Reading an antibody interface with a DUF1871 protein

The target is a DUF1871 domain-containing protein from Bacteroidota: MTFSEKKIYDAIDLILWEDWDPIGINDNENIRDEYQGYTPLIFRLKMQGADEVKISKYLFELAWENMGMTSDMEHCRFVAHKIFEI

The starting binder is an antibody Fv: VH: QVQLVQSGAEVKKPGSSVKVSCKASGGTPTSNNSHWVRQAPGQGLEYLGYISIVYGTTNYNEKFKGRVTITADKSTSTAYMELSSLRSEDTAVYYCARGAFLAGEGTEDYWGQGTMVTVSS VL: DVVMTQSPLSLPVTLGQPASISCRSSQSIDDDDGTNLLYWFQQRPGQSPRRLIYKISNRDSGVPDRFSGSGSGTDFTLKISRVEAEDVGVYYCMQRDGDKITFGQGTKLEIK

In silico complex, binder last:
């Protein structure tokens, strides 16, 4: 992983914690790693050149099929925009 | 290979309850949601609801609210579907499924073998 | 509540000939929404269901290319270009709206 790729990876990791947070737990630093299993998945999608629409749909699906959480698509689009702009 | 193995057939009286189990074996499915679908004899598929095995979150088809309860044991990768106040029209094969309703490339669906529940007086 | 209506309900087909199954939804299905999706499932005699097609036209891994899905709006079609003996069974369209799942009533495909 190059230096530039690591910067993108770390930015995604932070966005998933601070902005995505589908369970609503980002006020508890003791479980900071809760979403880190998803970071590689989003990173791969970003490196493949996915647009905001594809990223937002993927965030919805990850929350639903892994956490059982039904996300607001407007929120997913907000998060996806931040990831896209990295 | 991942397999979903369900509990055996049951015969129940009207007004009673049934609890069907579904255990993942031979690996861990990528999806944490355990979905439940039933099929009355000679009829089509009907969705009941799901549980996230890891997080315990549920949502049920409105038709079955108040009668269906879906639970899970994360440590054994097992989900349970309980249907109460049984009626004769609840006679059906009950299936569990994982991954069937994903929308992404490379996802695989896994289905249990089905559990026949017969409700008769 | 979404209603999924399949046609025909019974479809006898000569081996090697094409088959076409129609599915109509009571509400428009828009692929751009991302949460309102159309699927096709196959259930062979005595077996559990199997997903064939996701998101209208995408075949699952291991599904033969003689199966294809198409459609938009409220009208969707599953086609089998050349029916084989192993294709006998019941075919279901299914709509997913977020976490709400609705199946069509099924189409029984038989070899005549």
């Amino acid at each position: 992983m190059t230096f530039s790729e690591k910067k993108i990876y770390d930015a995604i990791d932070l966005i998933l914690w601070e902005d995505w947070d589908p369970i609503g737990i980002n006020d508890n630093e003791n479980i900071r790693d809760e979403y880190q299993g998803y970071t590689p998945l989003i990173f791969r999608l970003k490196m493949q050149g996915a647009d905001e629409v594809k990223i937002s749909k993927y965030l919805f699906e990850l929350a639903w099929e892994n956490m059982g959480m039904t996300s607001d698509m407007e929120h997913c689009r907000f998060v996806a925009h931040k990831i896209f702009e990295i | 290979q991942v397999q979903l193995v369900q509990s055996g057939a049951e015969v129940k009286k009207p007004g009673s309850s049934v609890k069907v189990s579904c255990k993942a074996s031979g690996g861990t499915p990528t999806s944490n949601n355990s979905h439940w679908v039933r099929q009355a004899p000679g009829q089509g598929l009907e969705y009941l609801g799901y549980i996230s095995i890891v997080y315990g979150t549920t949502n049920y088809n409105e038709k079955f609210k108040g009668r269906v309860t879906i639970t899970a044991d994360k440590s054994t990768s097992t989900a349970y579907m309980e249907l109460s106040s049984l009626r004769s029209e609840d006679t059906a094969v009950y299936y569990c499924a994982r991954g069937a309703f994903l929308a992404g490339e490379g996802t695989e669906d896994y289905w249990g073998q089905g559990t026949m529940v017969t409700v008769s007086s | 509540d979404v209603v999924m209506t399949q046609s025909p309900l019974s479809l006898p087909v000569t081996l090697g000939q094409p088959a076409s199954i129609s599915c109509r939804s009571s509400q428009s299905i828009d692929d751009d929404d991302g949460t309102n999706l159309l699927y096709w499932f196959q259930q062979r005699p005595g077996q559990s269901p199997r997903r064939l097609i996701y998101k209208i036209s995408n075949r699952d891994s291991g599904v033969p290319d003689r199966f294809s899905g198409s459609g938009s709006g409220t009208d969707f079609t599953l086609k089998i270009s050349r029916v084989e003996a192993e294709d006998v069974g019941v075919y279901y369209c299914m709509q997913r709206d977020g976490d709400k799942i609705t199946f069509g009533q099924g189409t029984k495909l038989e070899i005549k």

The site covers a target helix carrying K57, E61, W64, E65, N66 and M67, and the following loop from G68 to T70. Side chains from both antibody chains surround target W64, while the heavy chain's first two binding loops, CDR-H1 and CDR-H2, hydrogen bond to the backbone where the helix ends.

Antibody residues are marked heavy-chain or light-chain and numbered sequentially along each chain. All structures and rankings here are predictions from a modeled interface, not measurements. Each candidate is built on and compared with the template, the best design so far.

What happens when light-chain R96F and G98L put hydrophobic side chains into CDR-L3? The candidate ranks far lower. In the template, light-chain R96 forms a salt bridge with target E61 and lies against W64, while light-chain G98 just grazes target F60 and W64. Phenylalanine cannot pair with a charge, and leucine may crowd the loop. The candidate cannot be placed reliably on the target, so both explanations are inferences.

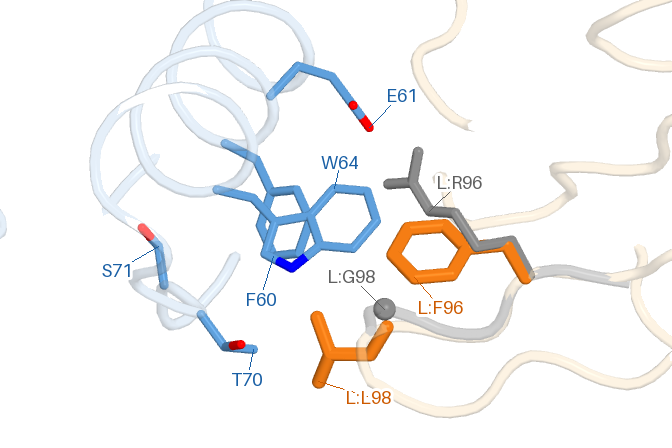
Light-chain R96F and G98L are overlaid on the template's pose near target F60, E61 and W64, with old side chains gray, new ones orange and target residues blue. Only one of the repeated predictions is pictured each time, with dashes for its possible hydrogen bonds; only those that persist from model to model count as bonds in the text.

How does heavy-chain N33S fare together with heavy-chain A103V? This pair ranks far lower. Heavy-chain N33, in CDR-H1, hydrogen bonds to the backbone of target W64 and E65, whereas heavy-chain A103, in CDR-H3, only brushes target E61. Serine may be too short to reach as asparagine does, but the new contacts are uncertain and valine could share the blame.

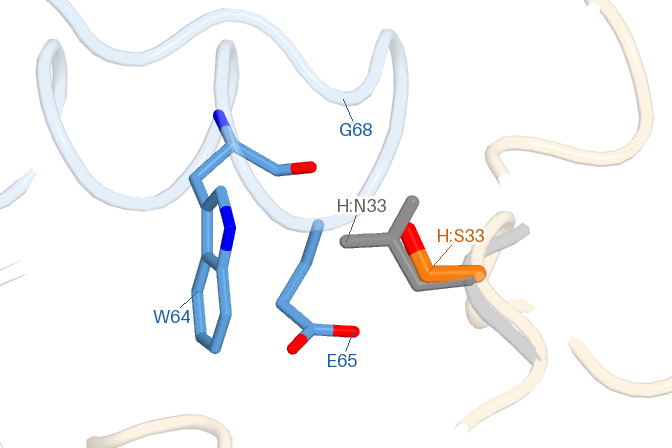
Heavy-chain N33S is laid onto the template's pose beside target W64, E65 and G68.

What about heavy-chain N33V with heavy-chain S52F? The result ranks far lower than the template. Heavy-chain S52, in CDR-H2, hydrogen bonds to the backbone of target N66 and touches M67. No dependable pose emerges, but neither valine nor phenylalanine has a polar side chain, so the end of the target helix plausibly loses hydrogen-bond partners.

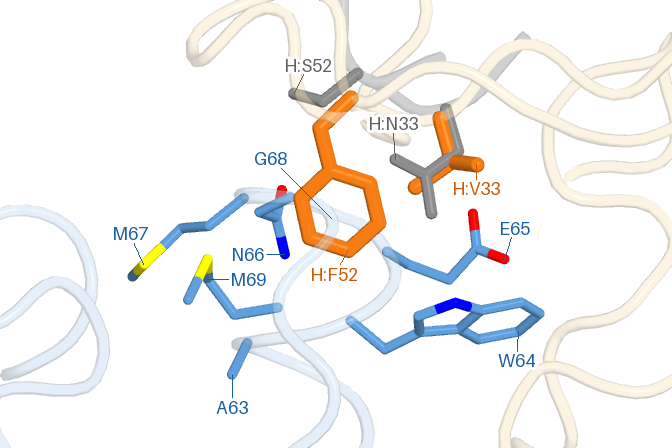
Heavy-chain S52F and N33V are superimposed on the template's pose along target A63 to M69.

What does heavy-chain H35Y do on its own? It ranks far lower. The histidine rests against target W64 and hydrogen bonds to E65. Tyrosine is also aromatic and polar, but it is longer and may not fit at the base of CDR-H1. The modeled complex is too uncertain to confirm this.

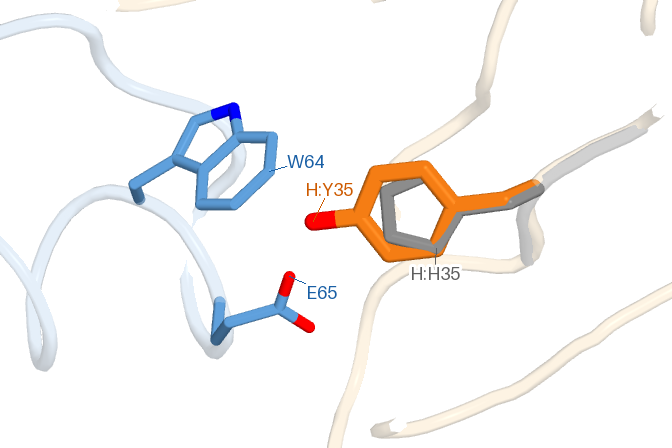
Heavy-chain H35Y appears on the template's pose with target W64 and E65.

Where does a candidate with heavy-chain N33Y and light-chain D99Y land? It ranks lower. Light-chain D99, in CDR-L3, contacts target W64 and hydrogen bonds to T70, and heavy-chain N33 holds the nearby target backbone. Large rings may be awkward replacements for these compact polar groups, although without a trustworthy pose their contacts remain unknown.

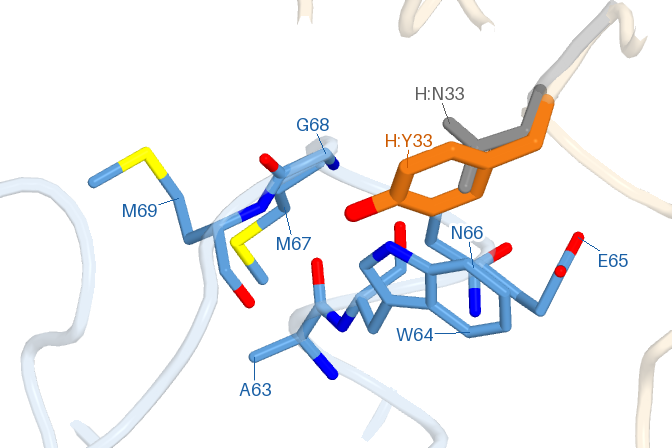
Heavy-chain N33Y is overlaid on the template's pose near target W64, E65 and G68.

What follows from heavy-chain F101S plus light-chain D31T? Together they rank lower. Heavy-chain F101, in CDR-H3, leans on target W64, and the backbone of light-chain D31, in CDR-L1, hydrogen bonds to target K57. Losing the ring could matter, as could losing a negative charge near the lysine. The candidate's placement is unresolved, and the effects cannot be separated.

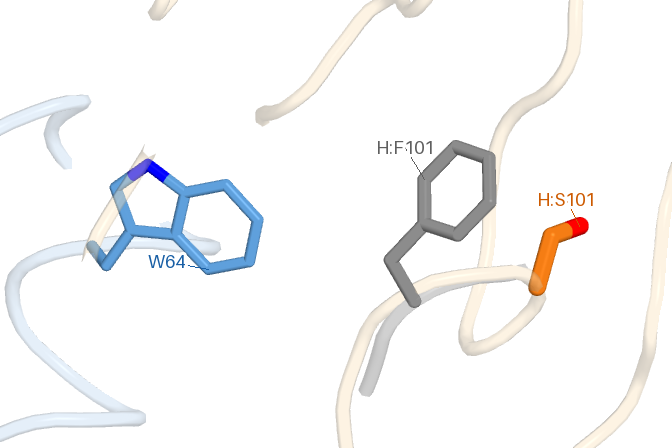
Heavy-chain F101S is shown on the template's pose next to target W64.

How does the design respond to heavy-chain S52N? It ranks far higher, and this candidate becomes the template. Asparagine keeps the hydrogen bond to the backbone of target N66 and the contact with M67, and it also reaches G68. A slightly longer polar side chain seems to fit the turn out of the helix more fully. The gain comes even though heavy-chain F101 loses its contact with target W64.

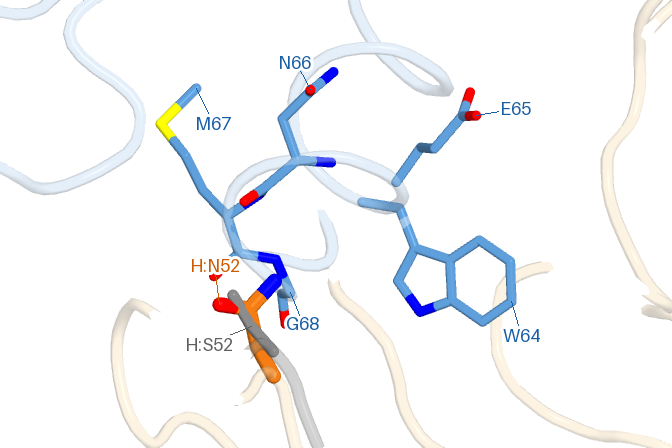
Heavy-chain S52N is shown with target N66, M67 and G68.

What is the effect of heavy-chain G104L with light-chain D99S? The candidate ranks higher, so both substitutions are carried forward. Heavy-chain G104 has no lasting contact, but leucine here extends from CDR-H3 onto target Y58, E61 and L62. Light-chain S99 stays against target W64 and trades the T70 hydrogen bond for simple packing. Elsewhere, heavy-chain N32 loses its backbone bond to target E65, and light-chain T35 leaves target F60 and M73. The leucine's added nonpolar contact is a plausible source of the gain, though neither substitution is tested alone.

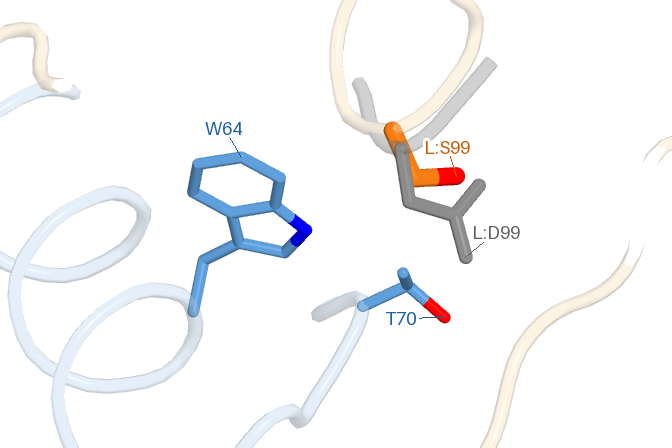
Light-chain D99S is shown beside target W64 and T70.

How do heavy-chain N32Y and light-chain R96K compare with this template? They rank far lower. Heavy-chain N32 hydrogen bonds to the backbone of target N66, a role tyrosine may be too bulky to fill. Lysine keeps a positive charge for target E61 but lacks arginine's flat guanidinium group, which suits packing against a tryptophan such as target W64. No reliable geometry is available to favor either explanation.

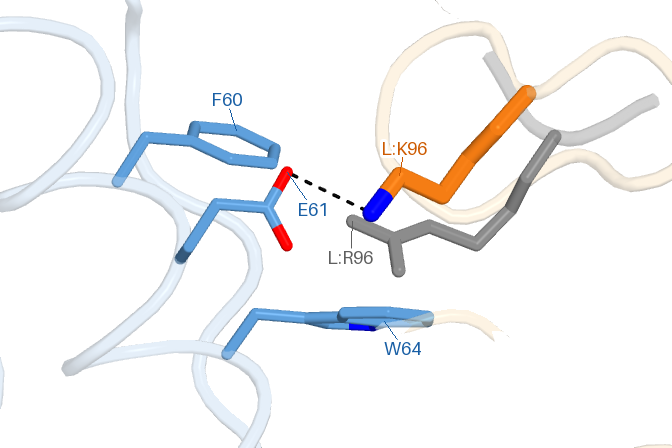
Light-chain R96K is drawn with target F60, E61 and W64.

What if heavy-chain N33V is paired with light-chain D33Q? This combination ranks far lower. Light-chain D33, in CDR-L1, hardly meets target K57, while heavy-chain N33 bonds to the backbone of target W64. Both candidates containing this valine lack a settled pose, which casts suspicion on the loss of asparagine, although each carries another substitution.

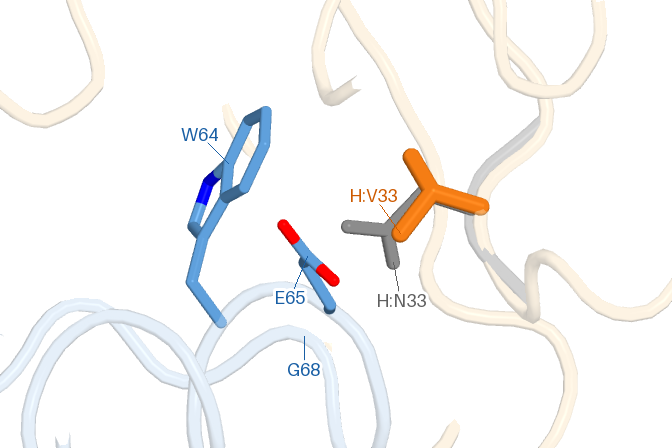
Heavy-chain N33V is laid onto the template's pose near target W64, E65 and G68.

Where do heavy-chain H35F and A103G leave the design? It ranks lower. Phenylalanine preserves the histidine's packing against target W64. Glycine gives up the alanine's contact with target E61 and forms a backbone hydrogen bond to E65. That bond apparently does not offset the missing methyl group, the loss of a polar ring, or both.

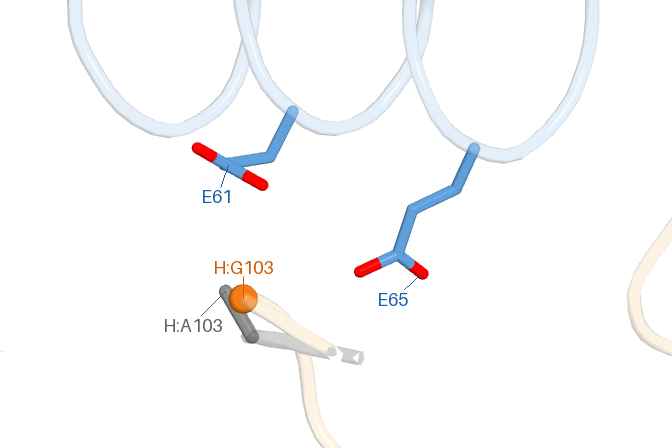
Heavy-chain A103G is shown with target E61 and E65.

What happens with heavy-chain Y50S, which keeps a hydroxyl but drops the ring? The candidate ranks far lower. This CDR-H2 tyrosine packs against target W64 and G68, and hydrogen bonds to W64 and the G68 backbone. Serine makes no persistent contact. Heavy-chain N52 gains a bond to the backbone of target E65, while heavy-chain L104 slips off target L62. The ring probably both supplies packing surface and holds the hydroxyl within reach of its partners.

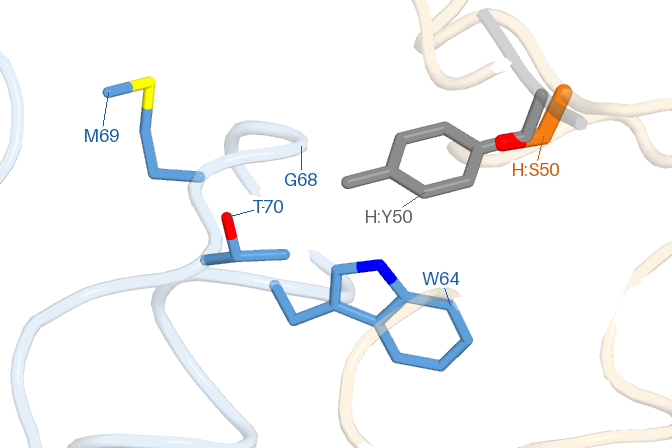
Heavy-chain Y50S appears with target W64, G68, M69 and T70.

How does the polar pair of heavy-chain N32S and N52H perform? It ranks far lower. Histidine retains the hydrogen bond to the target N66 backbone and packs along N66, M67 and G68, and heavy-chain T57 adds a bond to the target G68 backbone. Serine, however, loses the hold that heavy-chain N32 has on target N66. That loss may dominate, or histidine may fit less comfortably than its contacts suggest.

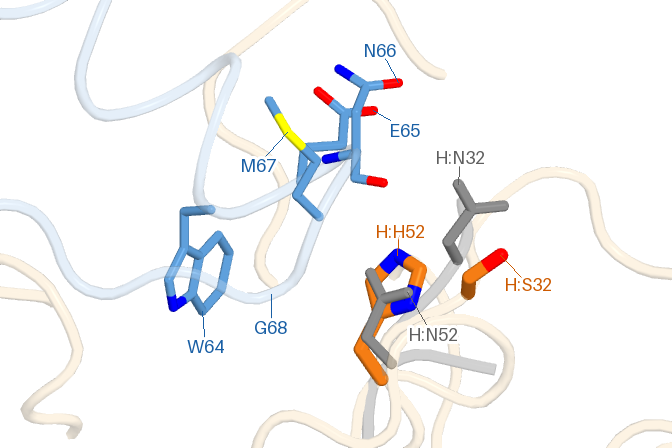
Heavy-chain N52H and N32S are drawn along target W64 to G68.

What does one extra methylene do in heavy-chain N33Q? This candidate ranks far lower. Glutamine hydrogen bonds to the backbone of target W64 just as asparagine does, so the contacts do not explain the drop. The longer, more flexible side chain may pay a price to fold into the same space.

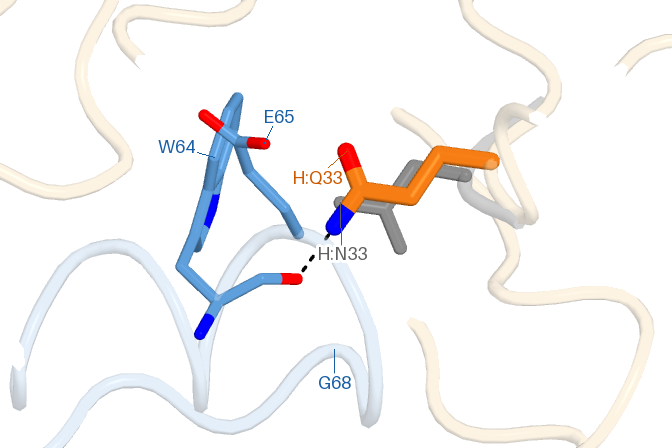
Heavy-chain N33Q is shown near target W64, E65 and G68.

How does light-chain R96S fare alone? It ranks far lower than the template. Serine can neither form arginine's salt bridge with target E61 nor offer much surface to W64. The new arrangement is uncertain, but this isolated substitution supports the idea that losing arginine also hurts the earlier phenylalanine and lysine candidates.

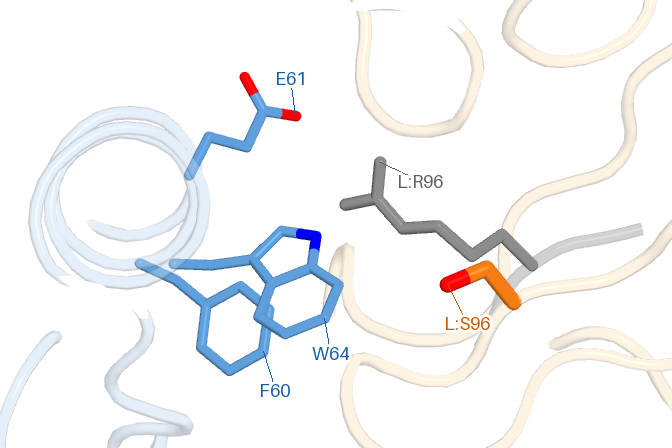
Light-chain R96S appears beside target F60, E61 and W64.

What comes of introducing glycines through heavy-chain T30G and L102G? The candidate ranks higher and becomes the template. Heavy-chain position 30 makes no stable contact before or after. Heavy-chain L102 lies against target E65, whereas glycine only skims W64 and E65. Meanwhile heavy-chain S31 gains a hydrogen bond to target E65 and heavy-chain N32 regains its backbone bond there, though heavy-chain L104 loses target L62. Extra room or flexibility may let CDR-H1 settle against the helix, but neither glycine can be credited separately.

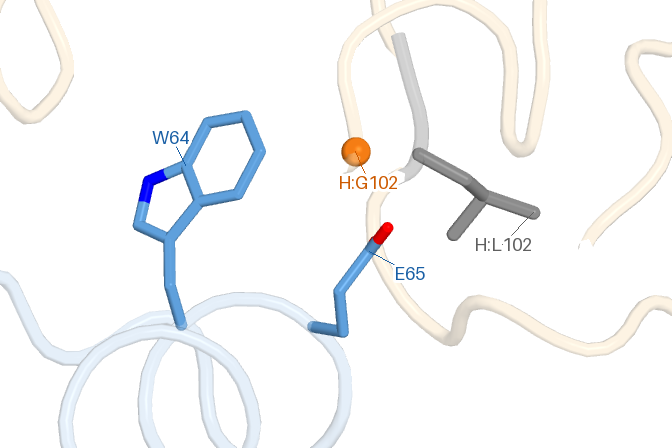
Heavy-chain L102G is shown with target W64 and E65.

The best design overall carries heavy-chain T30G, S52N, L102G and G104L with light-chain D99S. It ranks far higher than the start, and its interface is predicted with confidence: VH: QVQLVQSGAEVKKPGSSVKVSCKASGGTPGSNNSHWVRQAPGQGLEYLGYINIVYGTTNYNEKFKGRVTITADKSTSTAYMELSSLRSEDTAVYYCARGAFGALEGTEDYWGQGTMVTVSS VL: DVVMTQSPLSLPVTLGQPASISCRSSQSIDDDDGTNLLYWFQQRPGQSPRRLIYKISNRDSGVPDRFSGSGSGTDFTLKISRVEAEDVGVYYCMQRDGSKITFGQGTKLEIK

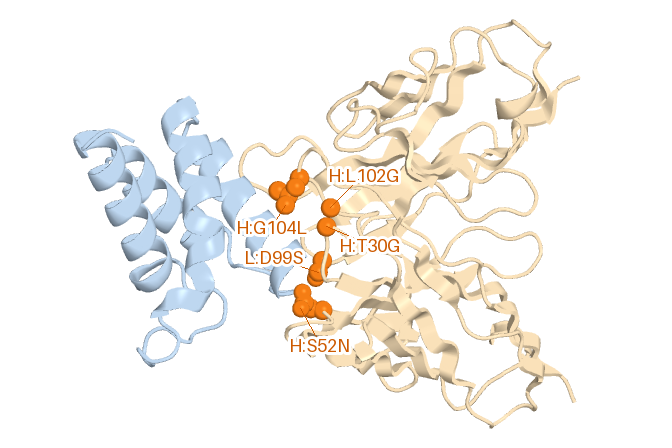
The whole complex shows the target in pale blue and the binder in pale orange, with side chains that differ from the start as orange spheres.

The predictions favor a binder that meets the end of the target helix with compact amides. Asparagines at heavy-chain 32, 33 and 52 hydrogen bond to the backbone from target W64 to N66. Around target W64, the preferred side chains are heavy-chain H35, heavy-chain Y50 and light-chain R96, which also pairs with target E61. Heavy-chain F101 adds packing in the same region. Heavy-chain Y55 and T57 extend the interface to target I23, E34, M67 and G68, although no candidate tests them.

On the less direct evidence of paired substitutions, the predictions also favor leucine at heavy-chain 104 against target Y58, E61 and E65, glycines at heavy-chain 30 and 102, and serine at light-chain 99 beside target T70. They argue against larger rings at heavy-chain 35, rings at heavy-chain 52, trimming heavy-chain Y50 or light-chain R96, and replacing heavy-chain N33, even with a residue as similar as glutamine.